Engineer: The target is the cyclic AMP receptor protein from Fundidesulfovibrio.

Target sequence: MSGFEGISLFADLDPGEIEAVRPLFTRREVPAATRIIAEGETGSEMFVLVAGSVRVVKSMVLPGIAPEALAGKEPSKVLAHLTGDDAPFFGEMGLVSDAPRSATVETQEPCIFLVTDRERLFKLVRARPETGCKLLAALCGRLAHMVRTSNAEVVKLTTALAILLAGRS

Starting minibinder: GPEVILIIFYGVLPNDAIEKVRKKYKKYKYAVVVEFPEDYYPEGEADVWIFAAKNKKLAEGVYKRALKYLKGFKNEKVYIVKIN

Predicted structure:
Amino acid sequence: MSGFEGISLFADLDPGEIEAVRPLFTRREVPAATRIIAEGETGSEMFVLVAGSVRVVKSMVLPGIAPEALAGKEPSKVLAHLTGDDAPFFGEMGLVSDAPRSATVETQEPCIFLVTDRERLFKLVRARPETGCKLLAALCGRLAHMVRTSNAEVVKLTTALAILLAGRS
Amino acid sequence: GPEVILIIFYGVLPNDAIEKVRKKYKKYKYAVVVEFPEDYYPEGEADVWIFAAKNKKLAEGVYKRALKYLKGFKNEKVYIVKIN
Repeated sequence: MSGFEGISLFADLDPGEIEAVRPLFTRREVPAATRIIAEGETGSEMFVLVAGSVRVVKSMVLPGIAPEALAGKEPSKVLAHLTGDDAPFFGEMGLVSDAPRSATVETQEPCIFLVTDRERLFKLVRARPETGCKLLAALCGRLAHMVRTSNAEVVKLTTALAILLAGRS
Repeated sequence: GPEVILIIFYGVLPNDAIEKVRKKYKKYKYAVVVEFPEDYYPEGEADVWIFAAKNKKLAEGVYKRALKYLKGFKNEKVYIVKIN
């Protein structure tokens, strides 16, 4: 029954709680170079990476300040590189809203994921509120980190514009 | 065209970015380069800003502003290179 105890989403769960969440997840093996989440598409699945590595990338569009494409690929910003050593989770935006996926997740090597969805997770949350609270707190922590990272990029790009434009007075 | 333009590269080797700007923007003689390395990039890769300027005086102005406005950012590198 190992494998769930090292997952960051479950860090605050006791063994009985881990057994309660285990049935929510199915194992999925995915080859390298696969987009498991595509920005702009709809989806309600959340993923836990238990082996392999992924990159989280976002398309970049800036009027007059355009990222250059390399080797026929669309311009994108890598937001994170995640490995199974930390058992990170992602896709959580689909659990809390119907909005399209906010970023693309690409496998960098063969990966093993544990996959659940909004319906399954919230069914558990309603049935086991104390366990659900711990899971939702972990999700909120992840979302707060993503907001801070996004804000930092906005400041960085605003700084680039200030450097460019301040000399035009 | 504009006296200074900005080209942004994500997750590249800085020399590759500089070379691409040199080949594409031949009217621009100097560039101020800002590198933002990230732990999740392979060694040597970074996000790269290239401010391509038509002459050295313009590049020096951009360089001074970059040093001023990037004070509080960590581990970035800022430098001028001749590109054309």

Analyst: Every structure and binding outcome here is computed, and none is measured.

Engineer: The first step combines Y41M, W49E and F51Y. What do the original residues touch?

Analyst: Binder Tyr41 meets target Val78, while strand residues Trp49 and Phe51 cover the target's helix at Lys156, Ala160, Ile163 and Leu164. Predicted affinity falls, and the variant cannot be placed reliably. Putting a charge where Trp49 covers nonpolar surface may be costly, but the edits are not separated.

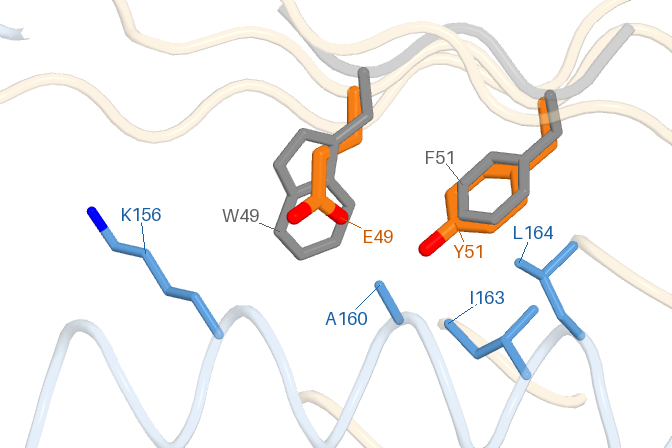
F51Y and W49E near target Lys156, Ala160, Ile163 and Leu164, with old side chains gray, new ones orange and target residues blue. The close-ups each come from a single predicted structure, whose polar contacts are dashed; only those that persist from model to model count as bonds in the text.

Engineer: What about L6Q, in the binder's first strand?

Analyst: Leu6 nestles against target Ile65, Ala160 and Leu164. The edit is expected to hurt. Glutamine keeps those neighbors, but binder Val4 loses its backbone hydrogen bond to target Arg168. A polar amide probably suits this greasy patch poorly.

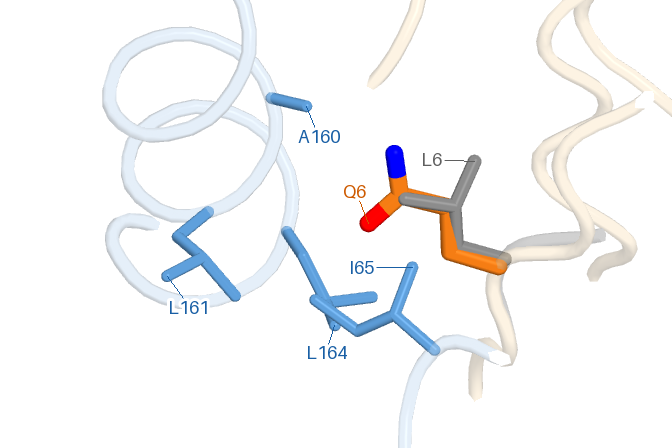
L6Q with target Ile65, Ala160, Leu161 and Leu164.

Engineer: And I7A, L70K and F73Q together?

Analyst: Binder Ile7 touches target Glu68, binder Leu70 meets target Ile163, and binder Phe73 lies against target Lys156 and Thr159. Predicted affinity holds about level, so the starting design remains the current lead. Ala7 meets target Ala69, while Lys70 and Gln73 find no lasting partners. Binder Tyr69 picks up target Thr159, perhaps compensating.

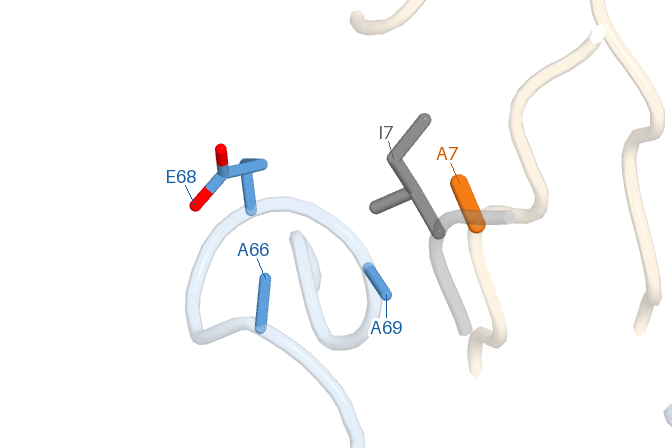
I7A with target Ala66, Glu68 and Ala69.

Engineer: How does F9I fare?

Analyst: Phe9, in the first strand, rests against target Glu68. Predicted binding is essentially unchanged, and the edit is not kept. Isoleucine lets go of the target, while binder Tyr40 gains a hydrogen bond to target Leu79's backbone. The ring seems dispensable here.

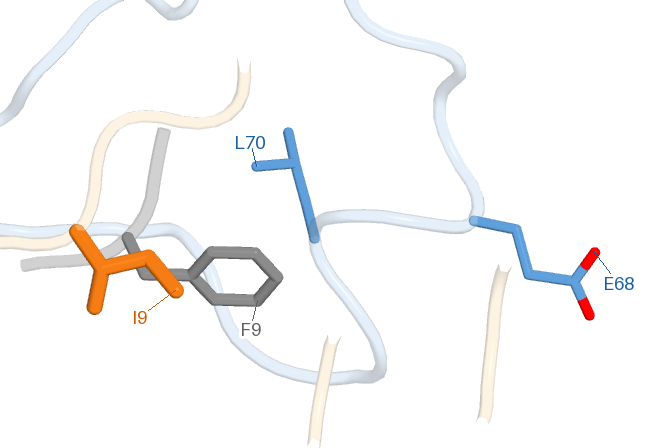
F9I with target Glu68 and Leu70.

Engineer: Next come Y41G, D47G and L70E.

Analyst: Binder Tyr41 touches target Val78, Asp47 forms salt bridges with target Lys77 and Lys156, and binder Leu70 meets target Ile163. The result is a large predicted loss, with no dependable binding arrangement. The glycines remove side chains and may loosen the fold, while glutamate brings charge toward a nonpolar partner. Any of these could contribute.

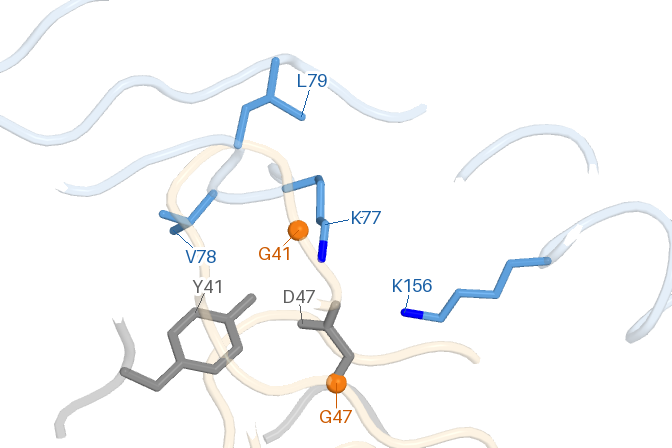
D47G and Y41G, laid onto the earlier design's pose, with target Lys77, Val78, Leu79 and Lys156.

Engineer: What does Y10F do?

Analyst: Tyr10, in the first strand, sits among target Met60, Pro67, Ser76 and Lys77. Predicted affinity hardly moves, and the current lead stands. Phenylalanine retains Met60 and Lys77, suggesting that the hydroxyl and its extra reach add little.

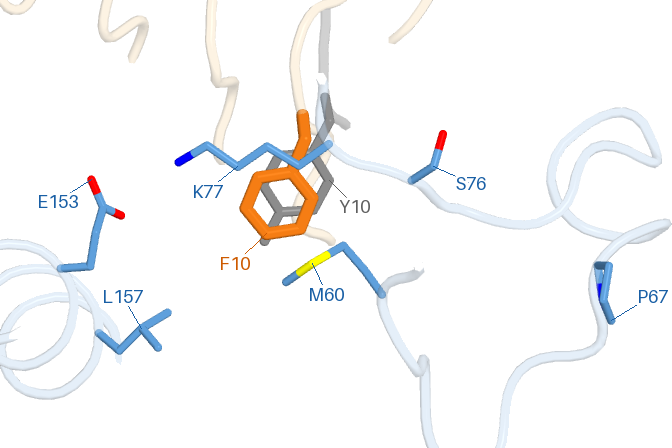
Y10F with target Met60, Pro67, Ser76 and Lys77.

Engineer: Suppose that position takes Y10W, alongside K20Y and F51Y.

Analyst: Besides Tyr10's site, this involves Lys20 in the binder's first helix, which touches target Leu70 and hydrogen-bonds to target Ala69's backbone, and Phe51, beside target Ile163 and Leu164. The variant is a better predicted binder and becomes the current lead.

Trp10 adds target Pro75 in place of Pro67. Tyr20 lies along target Glu68, Ala69 and Leu70, hydrogen-bonding to Glu68. Tyr51 keeps the old contacts and hydrogen-bonds to target Ala160's backbone. Broad rings with polar groups plausibly suit these mixed surfaces, though no edit earns individual credit.

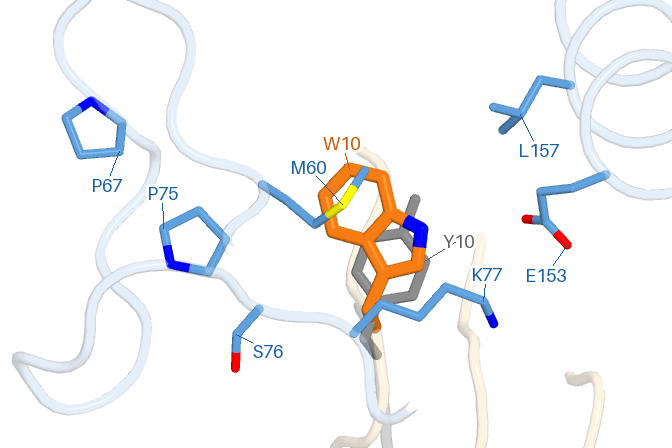
Y10W with target Met60, Pro67, Pro75, Ser76 and Lys77.

Engineer: From there, what happens with F36L, Y40H and L70F?

Analyst: Binder Phe36 leans on target Lys156, loop residue Tyr40 on target Val78 and His81, and binder Leu70 on target Ile163. Predicted affinity rises, and all three edits carry forward.

His40 runs along the target strand from Val78 to His81, hydrogen-bonding to the backbone of Val78 and Leu79. Binder Glu38 gains salt bridges to target Lys77 and Lys156, despite nearing the like-charged Glu153. Leu36 and Phe70 only graze their partners, so the new polar contacts may explain the gain.

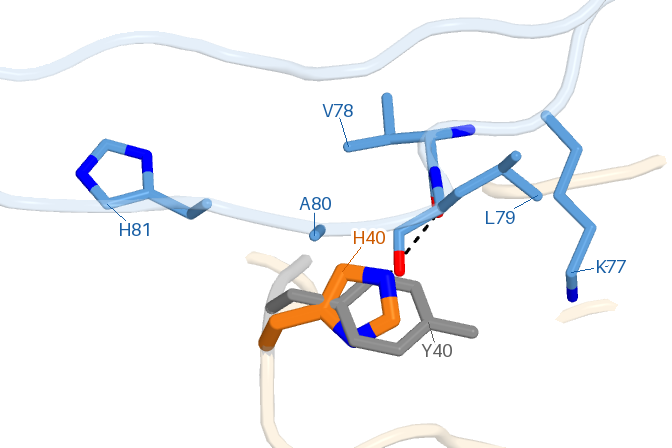
Y40H with target Lys77, Val78, Leu79, Ala80 and His81.

Engineer: What if F70L reverses one of those edits?

Analyst: Phe70, in the binder's second helix, just brushes target Ile163. The reversal is predicted to strengthen binding, giving a new current lead. Leucine settles against Ile163, and binder Phe73 engages target Lys156 and Thr159. Since lysine is tolerated here in the earlier combination, relief from an awkward ring may matter more than leucine's own contact.

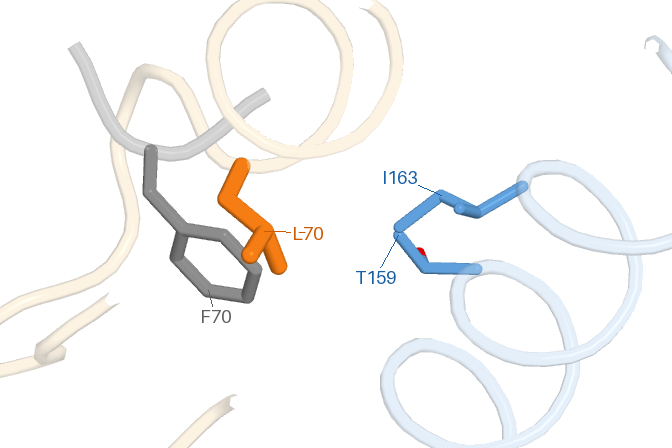
F70L with target Thr159 and Ile163.

Engineer: Consider V4P, Y20M and F73K.

Analyst: Binder Val4 touches target Leu164, Tyr20 grips the target loop from Glu68 to Leu70, and Phe73 covers target Lys156 and Thr159. This is a predicted loss. Met20 only skims target Ala69, and Lys73 disengages. Pro4 makes a backbone hydrogen bond to target Arg168, which also pairs with binder Glu3. Losing Tyr20's ring and hydrogen bonds may outweigh those additions.

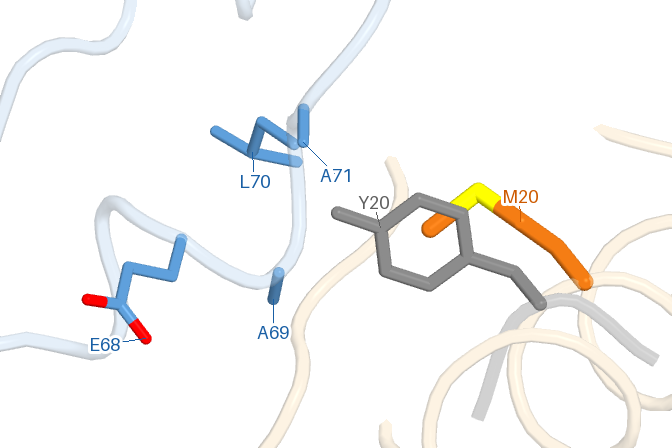
Y20M with target Glu68, Ala69, Leu70 and Ala71.

Engineer: How about W10Y, Y20K and F73Y?

Analyst: Binder Trp10 contacts target Met60, Pro75 and Lys77, while Tyr20 and Phe73 sit as just described. The set is expected to hurt. Tyr10 misses Pro75 and Lys20 has no stable partner, although Tyr73 hydrogen-bonds to target Thr159. This supports a role for Trp10, Tyr20 or both.

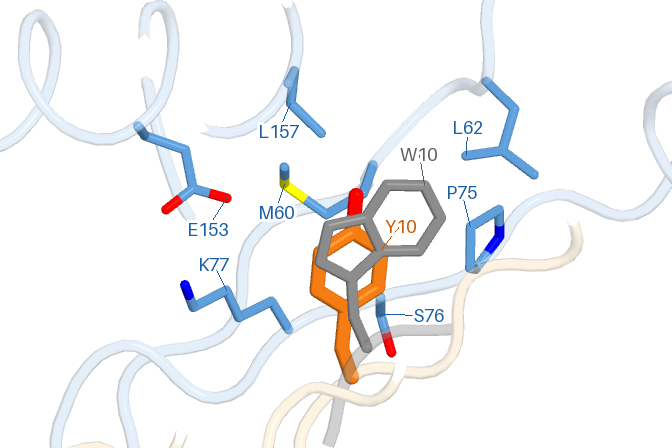
W10Y with target Met60, Pro75, Ser76 and Lys77.

Engineer: What does W49Q do by itself?

Analyst: Trp49, in the binder's third strand, spreads over target Lys156 and Ala160. Predicted affinity falls. Glutamine scarcely reaches either, and binder Tyr20 and Tyr51 lose their hydrogen bonds to the target backbone. The broad indole probably covers lysine's hydrocarbon stem and the small alanine while steadying the wider interface.

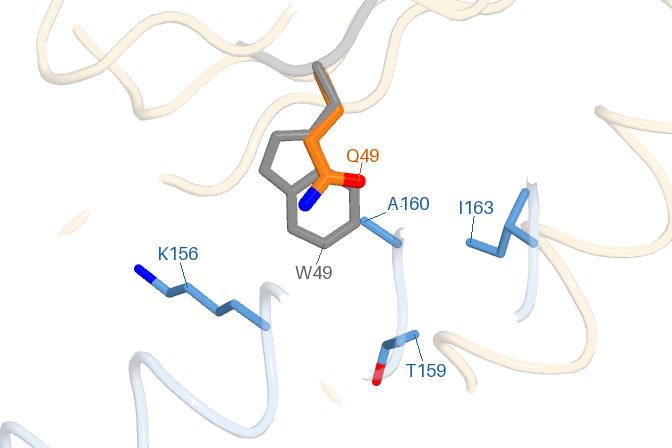
W49Q with target Lys156, Thr159, Ala160 and Ile163.

Engineer: Now take K24E, Y41W and F73V.

Analyst: Binder Lys24 forms a salt bridge with target Glu68, Tyr41 now hydrogen-bonds to target Lys77, and Phe73 covers target Lys156 and Thr159. The variant is a much poorer predicted binder. Trp41 touches Lys77 and Val78 without the hydrogen bond, and Glu24 and Val73 lose contact. Binder Ile7, Phe9 and Val12 also release the target loop. Reversing the charge near Glu68 could be responsible, but it is not isolated.

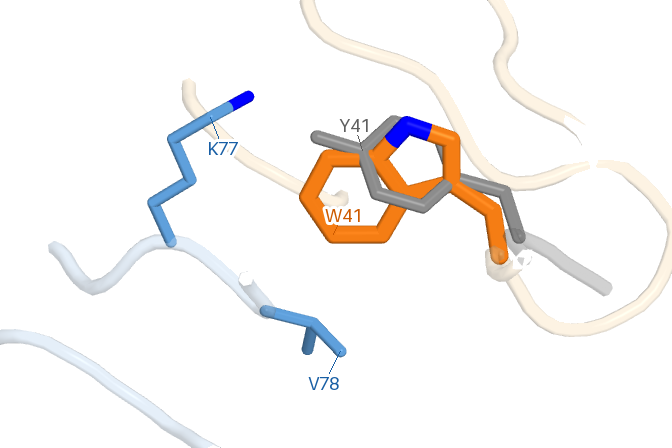
Y41W with target Lys77 and Val78.

Engineer: And L36N, in the second strand?

Analyst: Binder Leu36 rests on target Lys156. Predicted affinity stays about the same, so leucine remains. Asn36 keeps the contact and adds a hydrogen bond. Lys156 gains a salt bridge with binder Glu76 but loses those with Glu38 and Asp47, apparently an even exchange.

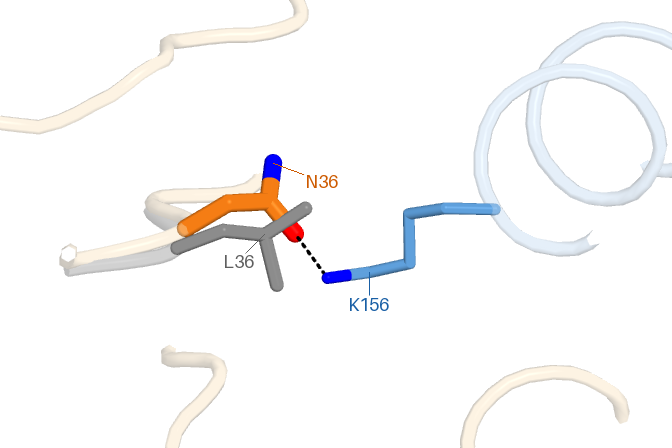
L36N with target Lys156.

Engineer: What follows from K24L, D47G and Y69R?

Analyst: Binder Lys24 pairs with target Glu68, Asp47 with target Lys77 and Lys156, and Tyr69 lies over target Ala162, Ile163 and Ala166. Together the edits are predicted to weaken binding sharply. Leu24 hardly reaches Glu68, Gly47 loses its partners, and Arg69 keeps only Ala162 and Ile163. Lost charge pairing is a plausible cause: each edit at position 24 or 47 accompanies a large predicted loss, though always with other changes.

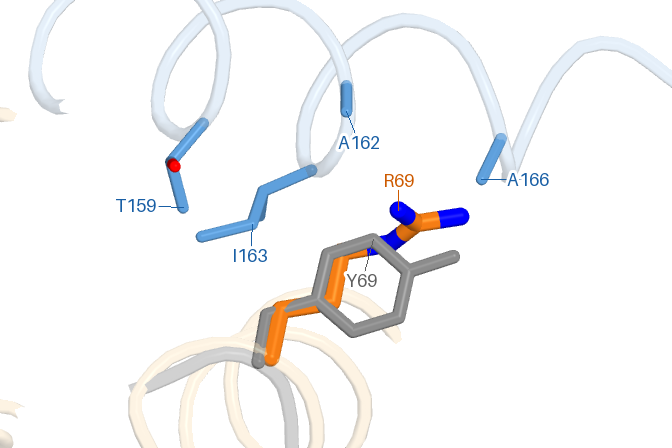
Y69R with target Thr159, Ala162, Ile163 and Ala166.

Engineer: What of the conservative edits W10F, Y41F and R65K?

Analyst: Binder Trp10 meets target Met60, Pro75 and Lys77. Tyr41 hydrogen-bonds to Lys77, and Arg65 touches target Ala166 and hydrogen-bonds to target Ile163's backbone. Predicted affinity falls. Phe10 trades Pro75 for target Leu157, while Phe41 and Lys65 stay in contact without their hydrogen bonds. Binder Tyr20 also loses its bond to target Glu68. Similar shapes may not make up for the missing polar interactions.

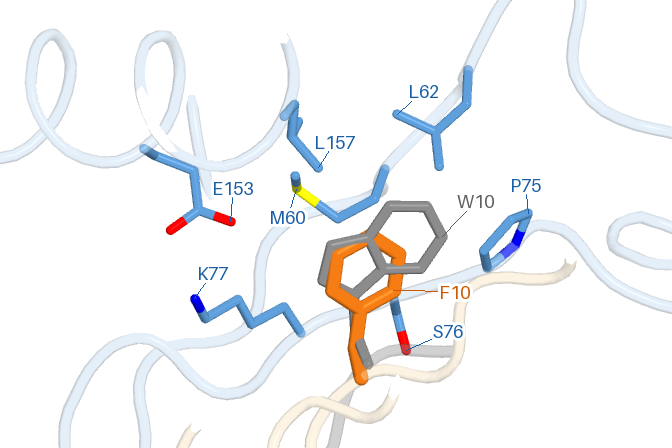
W10F with target Met60, Pro75, Lys77 and Leu157.

Engineer: And L6A?

Analyst: Binder Leu6 fits against target Ala160 and Leu164. This edit alone brings a large predicted loss. Ala6 touches target Ile65 and Leu164 and makes a backbone hydrogen bond with target Ala66, but no longer reaches Ala160. Binder Tyr20 and His40 also lose some contacts. Alongside L6Q, this suggests that the site needs both bulk and nonpolar character.

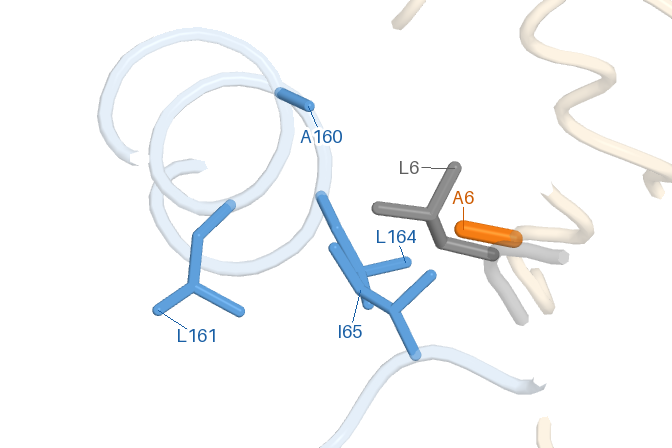
L6A with target Ile65, Ala160, Leu161 and Leu164.

Engineer: Which design comes out best overall?

Analyst: The current lead, carrying Y10W, K20Y, F36L, Y40H and F51Y. It is a far better predicted binder than the start, with a confidently modelled interface.

Final sequence: GPEVILIIFWGVLPNDAIEYVRKKYKKYKYAVVVELPEDHYPEGEADVWIYAAKNKKLAEGVYKRALKYLKGFKNEKVYIVKIN

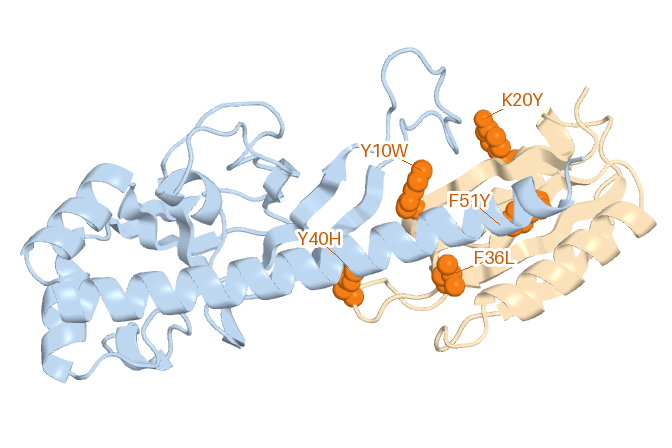
The final complex, with the target pale blue, the binder pale orange and side chains that differ from the start as orange spheres.

Engineer: So what does this target want from a binder?

Analyst: The predictions favor nonpolar coverage of the target helix from Lys156 to Leu164. Single edits make the clearest case for binder Leu6 and Trp49, and for leucine over phenylalanine at position 70.

Grouped edits support, less directly, binder Trp10 against target Met60 and Pro75, Tyr20 along the Glu68 loop, and hydrogen bonds from His40 and Tyr51 to the target backbone. They also favor complementary charges, with binder Lys24 facing target Glu68, and binder Glu38 and Asp47 facing target Lys77 and Lys156. Binder positions 9 and 36 appear more forgiving.

The predictions argue against small or polar residues at binder position 6 and against giving up the ring at 49. More tentatively, they discourage removing the charges at 24 and 47 or Tyr41's hydrogen bond.